The antibody Fv described here covers a surface of CutA, a divalent-cation tolerance protein from an unclassified Acidobacteriota bacterium, where an aromatic patch on a strand and a loop lies beside polar helical stretches. Effects on binding are estimated from modeled structures, and neither has been tested experimentally.

Target sequence: MMDKLIVFVTCEPKEQAEQIAQTVVTEKLAACVNVLPGVRSCYVWERQLTWSDEVLLLIKTTRGRFAQLENRIKGLHSYSLPEIAGVTIDEAYEKYIDWIDASVGG

Starting Fv: VH: EVQLVQSGAEVKKPGASVKVSCKASGYTFTFTFMYWVRQAPGQGLEWIGEIRVADDSINFNEKFKSRATLTVDTSTSTAYLELSSLRSEDTAVYYCARRDKGEYWGQGTLVTVSS VL: DIQMTQSPSSLSASVGDRVTITCKASQNFISTLAWFQQKPGKAPKGLIRSLYILESGVPSRFSGSGSGTDFTLTISSLQPEDFATYYCQQRSNGRGTFGQGTKVEIK

Structure prediction before any mutation:
Amino acid sequence: MMDKLIVFVTCEPKEQAEQIAQTVVTEKLAACVNVLPGVRSCYVWERQLTWSDEVLLLIKTTRGRFAQLENRIKGLHSYSLPEIAGVTIDEAYEKYIDWIDASVGG
Amino acid sequence: EVQLVQSGAEVKKPGASVKVSCKASGYTFTFTFMYWVRQAPGQGLEWIGEIRVADDSINFNEKFKSRATLTVDTSTSTAYLELSSLRSEDTAVYYCARRDKGEYWGQGTLVTVSS
Amino acid sequence: DIQMTQSPSSLSASVGDRVTITCKASQNFISTLAWFQQKPGKAPKGLIRSLYILESGVPSRFSGSGSGTDFTLTISSLQPEDFATYYCQQRSNGRGTFGQGTKVEIK
């Protein structure tokens, strides 16, 4: 299924993650969002090695919705350069894929 | 350490324009939102607009949209607010600020509009 | 546009008091809200970003809470340096609307 994506997004507060999840599902930009707490992120920020506590979103959607999804998330997200990265679902239970299409298609 | 240093005070006549600069020092100018706020004497904070430096996307308070311009020069790490068609009610201290994973403010620039 | 209404507009308190300031949005689903402190003649100082995350160097007596439309800044034990004006700001959909401010004065 070359046209289905899992989109990864990280947020700082749980409340932002939940708002993003509710918004994108309600607006039919995504079929489902998993909200995973307890993420420790390590990166260089302002030339310093930085650790932060974040929440991970796993967003199930279609390639056709990705541009709108990205723009919506950018508008809600507190980071100026948010992680918004999709990977293609190559193998899946066909009825689950059908459900994704129905959730964002209609 | 992140610092935002703004240009000096300005005195302008009604109908003129003003351009306030905000020079950032630090290491992440492109990975931030730069926003502008003004405060009239004895009044609260009023948001003017913001620019996402990474892609130059801009959002304005509708009150200012027709008169305000936000720009950035990444080669000098400097943000600019230009406000045209000045009126006496535009007299205020103008602040630049940055947000993302940290909050930093400039020292403010007094703009006085009088005959 | 989302309106942000703070209450109270001013309050008088003594050192050691627990102080709460409320900020109410005209619309649901605000994901990012910040709190600021401003002393006369100074630029605002960020206290809290993203609802409850303390800015660097901010004392732990400051805390933020709330969701939906109702948000609260709490100072658990007021100190002399905390007498100032406090502002909330919503940061959603490319907007940055401030509340009208709450002045905290010494009693």

Numbering is sequential along each chain. Binder residues are labeled heavy or light; all others are the target's. Initially, the heavy chain covers target Tyr43, Trp45 and Tyr79 to Leu81, with salt bridges to Glu46 and Lys74, while the light chain lies along Glu12 to Gln19. Each mutant is built on and compared with the reference, the best design so far.

## Mutant 1

Predicted binding after mutating heavy Phe33 to Asn and light Gly94 to Pro is worse than that of the reference. Heavy Phe33 rests against target Tyr79 and Ser80. Asparagine keeps Ser80 and adds a backbone hydrogen bond to it, but gives up Tyr79. Light 94 only grazes Gly75 either way, so lost aromatic packing is a plausible cause, though proline may contribute.

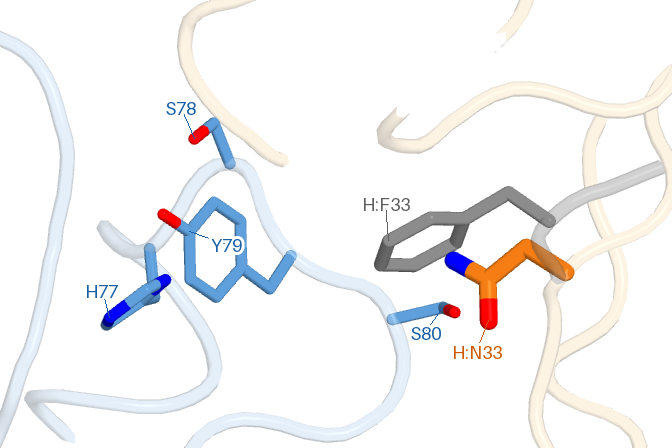
Heavy Phe33 to Asn, with the old side chain gray, the new one orange, and target His77 to Ser80 blue. These views use one predicted model apiece and draw its polar contacts as dashes; a bond that most other predictions lack is treated as absent in the text.

## Mutant 2

With heavy Lys101 to Val and light Tyr52 to Phe, the prediction is this: the Fv binds far worse. Heavy Lys101 hydrogen-bonds to Tyr43 and lies against Tyr43, Trp45 and Tyr79, while light Tyr52 contacts Pro13. The mutant cannot be placed reliably, so its contacts are unknown. Valine may be too short for the aromatic patch.

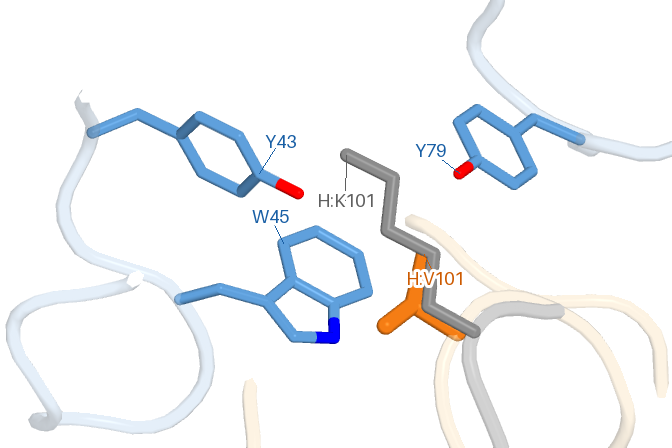
Heavy Lys101 to Val, with target Tyr43, Trp45 and Tyr79.

## Mutant 3

Consider heavy Lys101 to Arg with light Ile30 to Val, which together improve modeled binding. Arginine gives up Tyr43, keeps Trp45 and Tyr79, and gains a backbone hydrogen bond to Trp45. Its flat guanidinium group may suit these rings. Heavy Val2 and heavy Tyr104 also engage Glu46, although heavy Phe31 loses its backbone bond to Ser80. Light 30 skims Gln19 before and after. Both mutations carry forward.

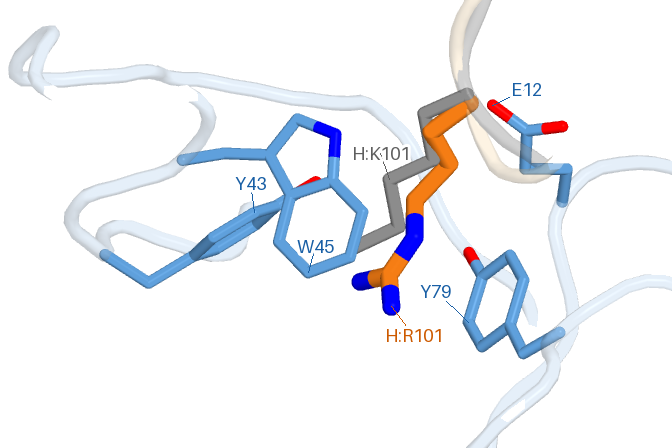
Heavy Lys101 to Arg, with target Glu12, Tyr43, Trp45 and Tyr79.

## Mutant 4

If light Thr32 to Lys and light Gly94 to Pro are introduced, the expected result is weaker binding. Lysine retains threonine's contact with Ser78 and adds hydrogen bonds to the backbone of Leu76 and His77. Proline loses glycine's faint contact with Gly75. These contacts do not explain the decline, but both mutants with this proline fare worse, so the loop may need glycine's flexibility.

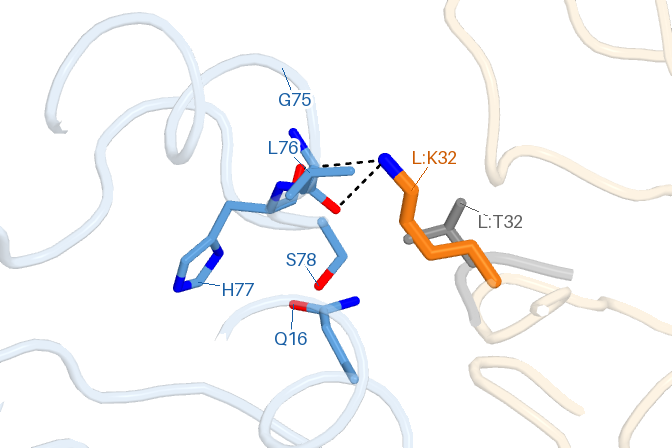
Light Thr32 to Lys, with target Leu76, His77 and Ser78.

## Mutant 5

After heavy Arg101 to Lys, light Phe29 to Ile and light Ser31 to Val, computed binding is far below that of the reference. Lysine regains Tyr43 but lacks the backbone bond to Trp45. Light Ile29 loses the ring's packing against Gln19 and Gln22, and light Val31, having no hydroxyl, loses serine's hydrogen bond to Gln19. Any of these losses could matter.

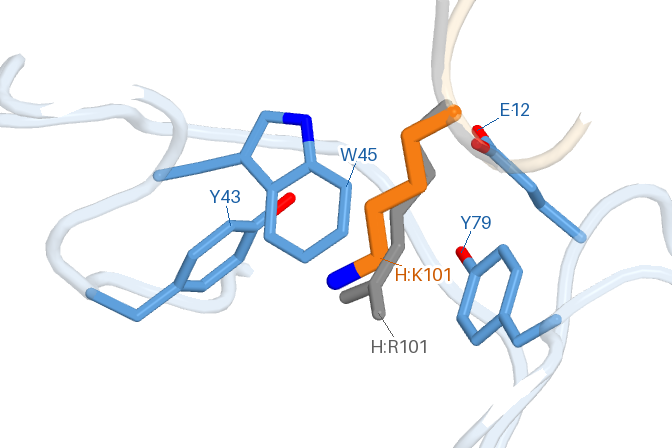
Heavy Arg101 to Lys, with target Tyr43, Trp45 and Tyr79.

## Mutant 6

For heavy Phe31 to Ile, heavy Ala54 to Ile and light Ser92 to Tyr, the picture is this: predicted binding is better. Light Tyr92 settles against Gln19 and Leu76, where serine only brushes the target. Heavy Ile31 preserves the hydrophobic contacts with Trp45 and Leu81, and heavy Ile54 just reaches Ser80, unlike alanine. Tyrosine bridging the helices is an attractive explanation, but its effect is not isolated. This mutant becomes the reference.

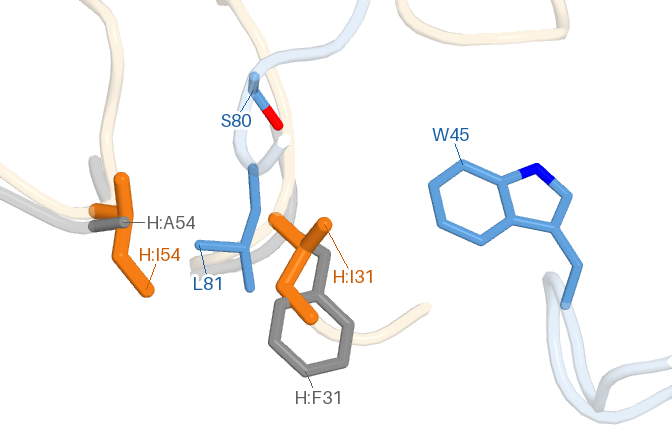
Heavy Phe31 to Ile and heavy Ala54 to Ile, with target Trp45, Ser80 and Leu81.

## Mutant 7

Take heavy Arg52 to Leu, light Tyr92 to Pro and light Asn93 to Asp, which together worsen modeled binding. Light Asp93 turns marginal contacts into a salt bridge with Arg72 and a backbone bond with Gly75. However, leucine loses arginine's hydrogen bond and packing at Lys74, and proline abandons Gln19 and Leu76. The losses apparently outweigh the new charge pair.

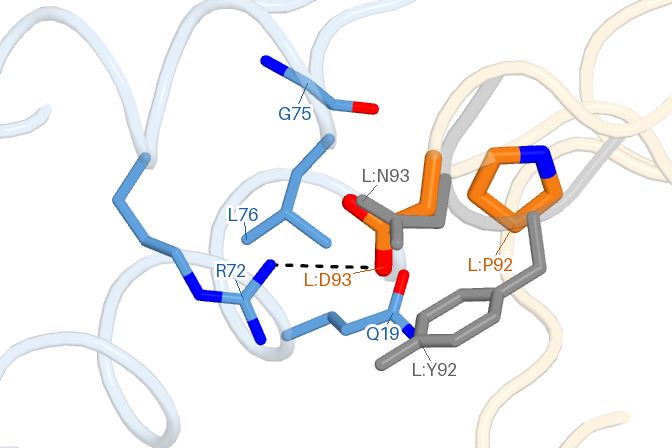
Light Asn93 to Asp and light Tyr92 to Pro, with target Gln19, Arg72, Gly75 and Leu76.

## Mutant 8

If heavy Arg99 to Gln and light Leu51 to Val are made, the predicted verdict is impaired binding. The shorter valine no longer reaches Glu15, and glutamine loses arginine's slight contact with Ser78. Neighboring heavy Asp100 also loses its hydrogen bond to the Ser80 side chain, suggesting that heavy Arg99 helps position its loop.

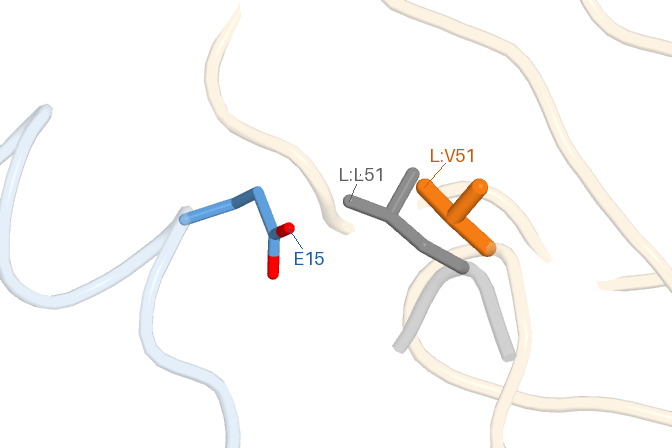
Light Leu51 to Val, with target Glu15.

## Mutant 9

Binding after light Val30 to Phe and light Ser31 to Gly is computed to be worse than that of the reference. Light 30 still leans on Gln19 but loses its backbone hydrogen bond there, and light Tyr92 loses its packing against the same residue. Light 31 remains marginal. A bulky ring beside a flexible glycine may disturb the fit around Gln19.

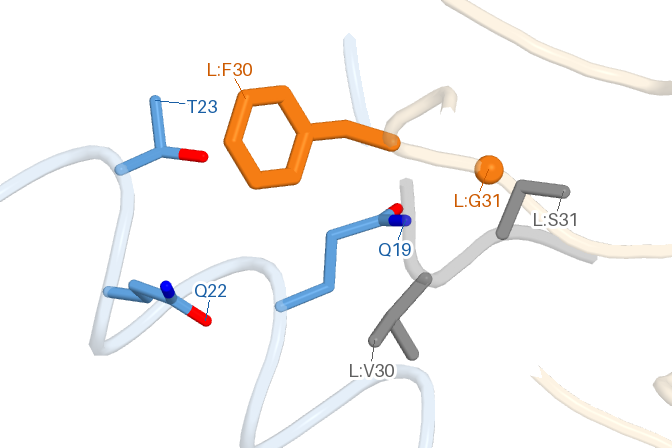
Light Val30 to Phe and light Ser31 to Gly, with the old binder overlaid on the new pose beside target Gln19, Gln22 and Thr23.

## Mutant 10

With heavy Phe33 to Tyr, heavy Ile54 to Gln and heavy Tyr104 to Glu, the forecast is much weaker binding. Heavy Tyr33 adds hydrogen bonds to the backbone of His77 and Tyr79, as heavy Gln54 does at Ser80. But heavy Glu104 loses tyrosine's hydrogen bond and packing with Glu46, plausibly through charge repulsion. Heavy Val2 also leaves Glu46, and heavy Arg101 loses its backbone bond to Trp45.

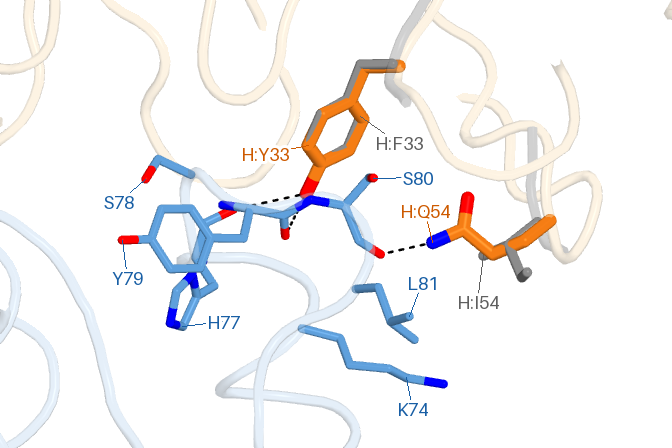
Heavy Phe33 to Tyr and heavy Ile54 to Gln, with target His77 to Leu81.

## Mutant 11

Consider heavy Gly26 to Lys with heavy Arg52 to Asn, a pair expected to weaken binding. Asparagine bonds to the Ser80 backbone but no longer reaches Lys74, and heavy Lys26 loses glycine's glancing contacts with Glu46 and Arg47. The hydrogen bonds from heavy Arg101 to Trp45 and heavy Tyr104 to Glu46 also disappear. As with leucine, a shorter side chain at heavy 52 may be part of the cost.

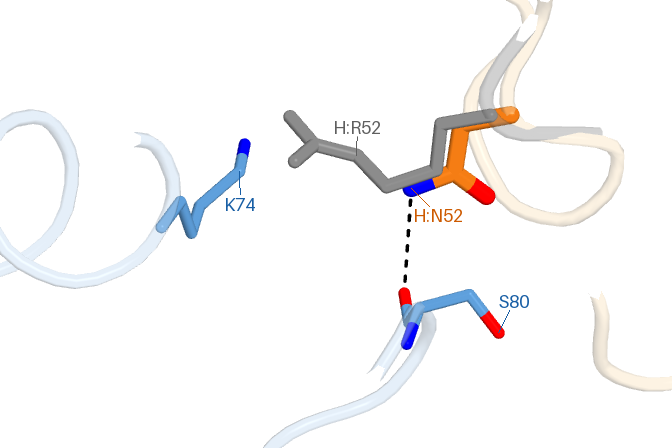
Heavy Arg52 to Asn, with target Lys74 and Ser80.

## Mutant 12

If heavy Phe33 to Asn, heavy Asp100 to Trp and heavy Arg101 to Ile are combined, the prediction is a large loss of binding. In the reference, these residues together cover Trp45, Tyr79 and Ser80, with heavy Asp100 hydrogen-bonding to both backbone and side chain of Ser80. No dependable arrangement emerges for the mutant. Tryptophan cannot reproduce the carboxylate's bonds and may crowd the site.

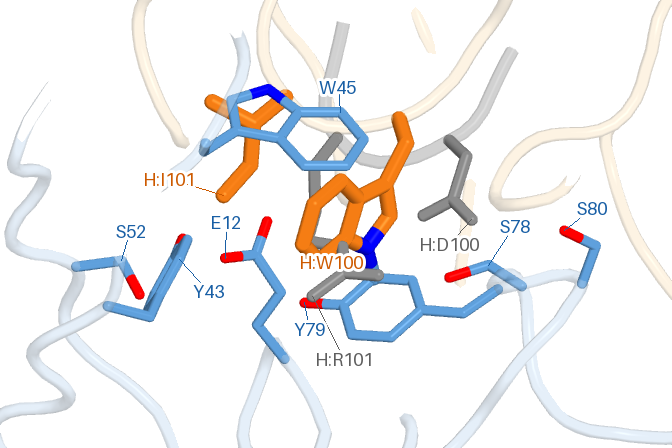
Heavy Asp100 to Trp and heavy Arg101 to Ile, with target Tyr43, Trp45, Tyr79 and Ser80.

## Mutant 13

Modeled binding after heavy Ile54 to Asn and heavy Arg99 to Leu is far worse than that of the reference. Asparagine hydrogen-bonds to Ser80, which isoleucine only grazes, while leucine loses arginine's faint contact with Ser78. Heavy Asp100 loses its Trp45 packing and its bond to the Ser80 side chain. That bond vanishes with both replacements of heavy Arg99, consistent with a supporting role for the arginine.

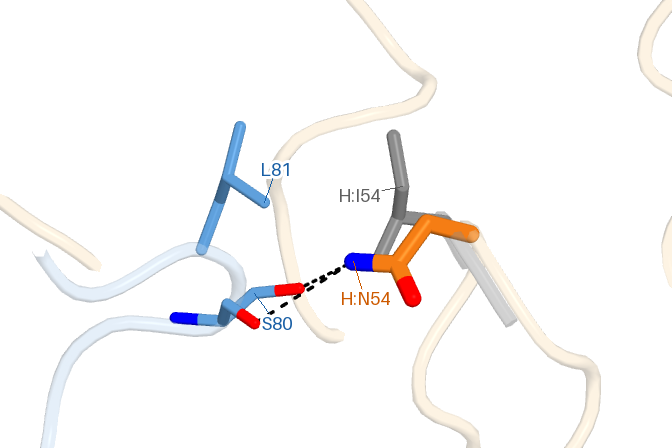
Heavy Ile54 to Asn, with target Ser80 and Leu81.

## Mutant 14

For heavy Ile31 to Phe, heavy Arg101 to Lys and light Tyr92 to Gly, the computed result is this: the Fv binds far worse. Phenylalanine keeps Trp45 and Leu81 and restores a backbone bond to Ser80. Lysine again trades the Trp45 backbone bond for contact with Tyr43, while heavy Val2 and heavy Tyr104 release Glu46. Glycine has no side chain to replace tyrosine against Gln19 and Leu76. Losses in both chains probably contribute.

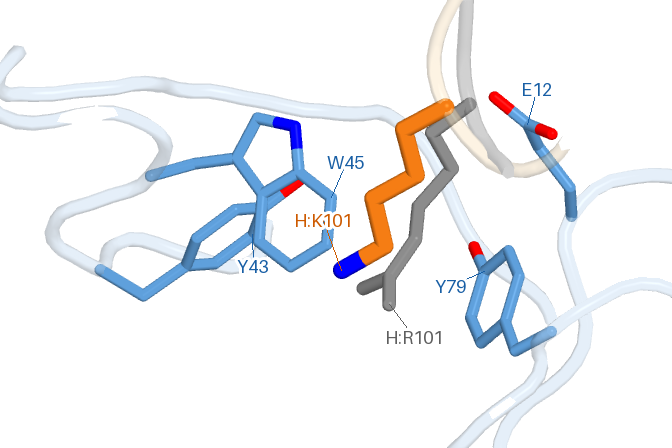
Heavy Arg101 to Lys, with target Glu12, Tyr43, Trp45 and Tyr79.

## Mutant 15

Take heavy Arg98 to Lys with light Ser31 to Ala, which together improve predicted binding. Lysine preserves the salt bridge to Glu46. Light Ala31 nestles against Glu15, Gln16 and Gln19, whereas the reference's serine merely skims Gln19. A closer fit to this helix may explain the gain, though neither mutation is tested alone. Both are kept.

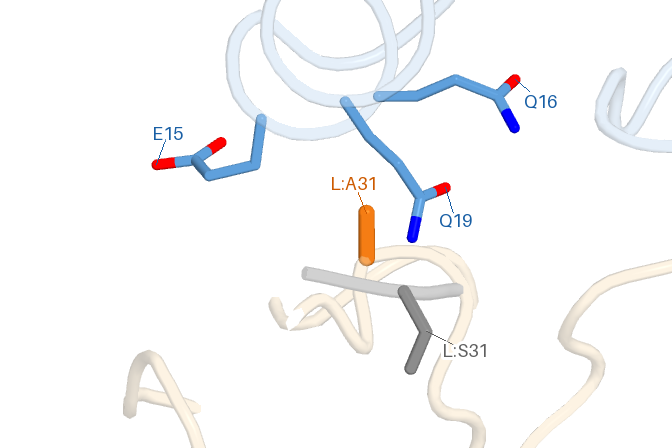
Light Ser31 to Ala, with target Glu15, Gln16 and Gln19.

## The resulting design

Mutant 15 is the best design overall, with a confidently modeled interface and far better predicted binding than the starting Fv. It carries heavy Ile31, Ile54, Lys98 and Arg101, and light Val30, Ala31 and Tyr92.

Final Fv: VH: EVQLVQSGAEVKKPGASVKVSCKASGYTFTITFMYWVRQAPGQGLEWIGEIRVIDDSINFNEKFKSRATLTVDTSTSTAYLELSSLRSEDTAVYYCAKRDRGEYWGQGTLVTVSS VL: DIQMTQSPSSLSASVGDRVTITCKASQNFVATLAWFQQKPGKAPKGLIRSLYILESGVPSRFSGSGSGTDFTLTISSLQPEDFATYYCQQRYNGRGTFGQGTKVEIK

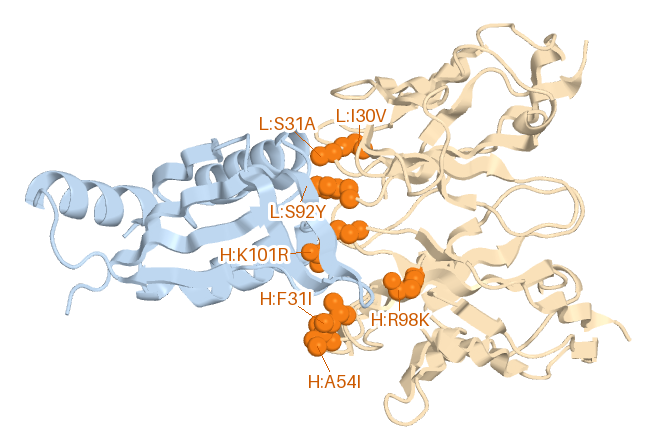
The final complex, with the target pale blue, the binder pale orange, and side chains that differ from the start as orange spheres.

## What this surface wants

Every mutant combines mutations, so preferences at single positions are inferences. Around target Trp45, Tyr79 and Ser80, the predictions favor arginine at heavy 101, aspartate at heavy 100 backed by heavy Arg99, phenylalanine at heavy 33 and a hydrophobic residue at heavy 31. Target Glu46 is best met by a positive charge at heavy 98 and tyrosine at heavy 104, and target Lys74 by the long heavy Arg52 and acidic heavy Asp55. Against the helices, they favor compact valine and alanine at light 30 and 31, leucine at light 51 and tyrosine at light 92.

The predictions disfavor combinations with a beta-branched residue at heavy 101, glutamate at heavy 104, shorter side chains at heavy 52, or proline at light 92 or 94. In these models, new hydrogen bonds at the Ser80 loop repeatedly fail to make up for established contacts lost elsewhere.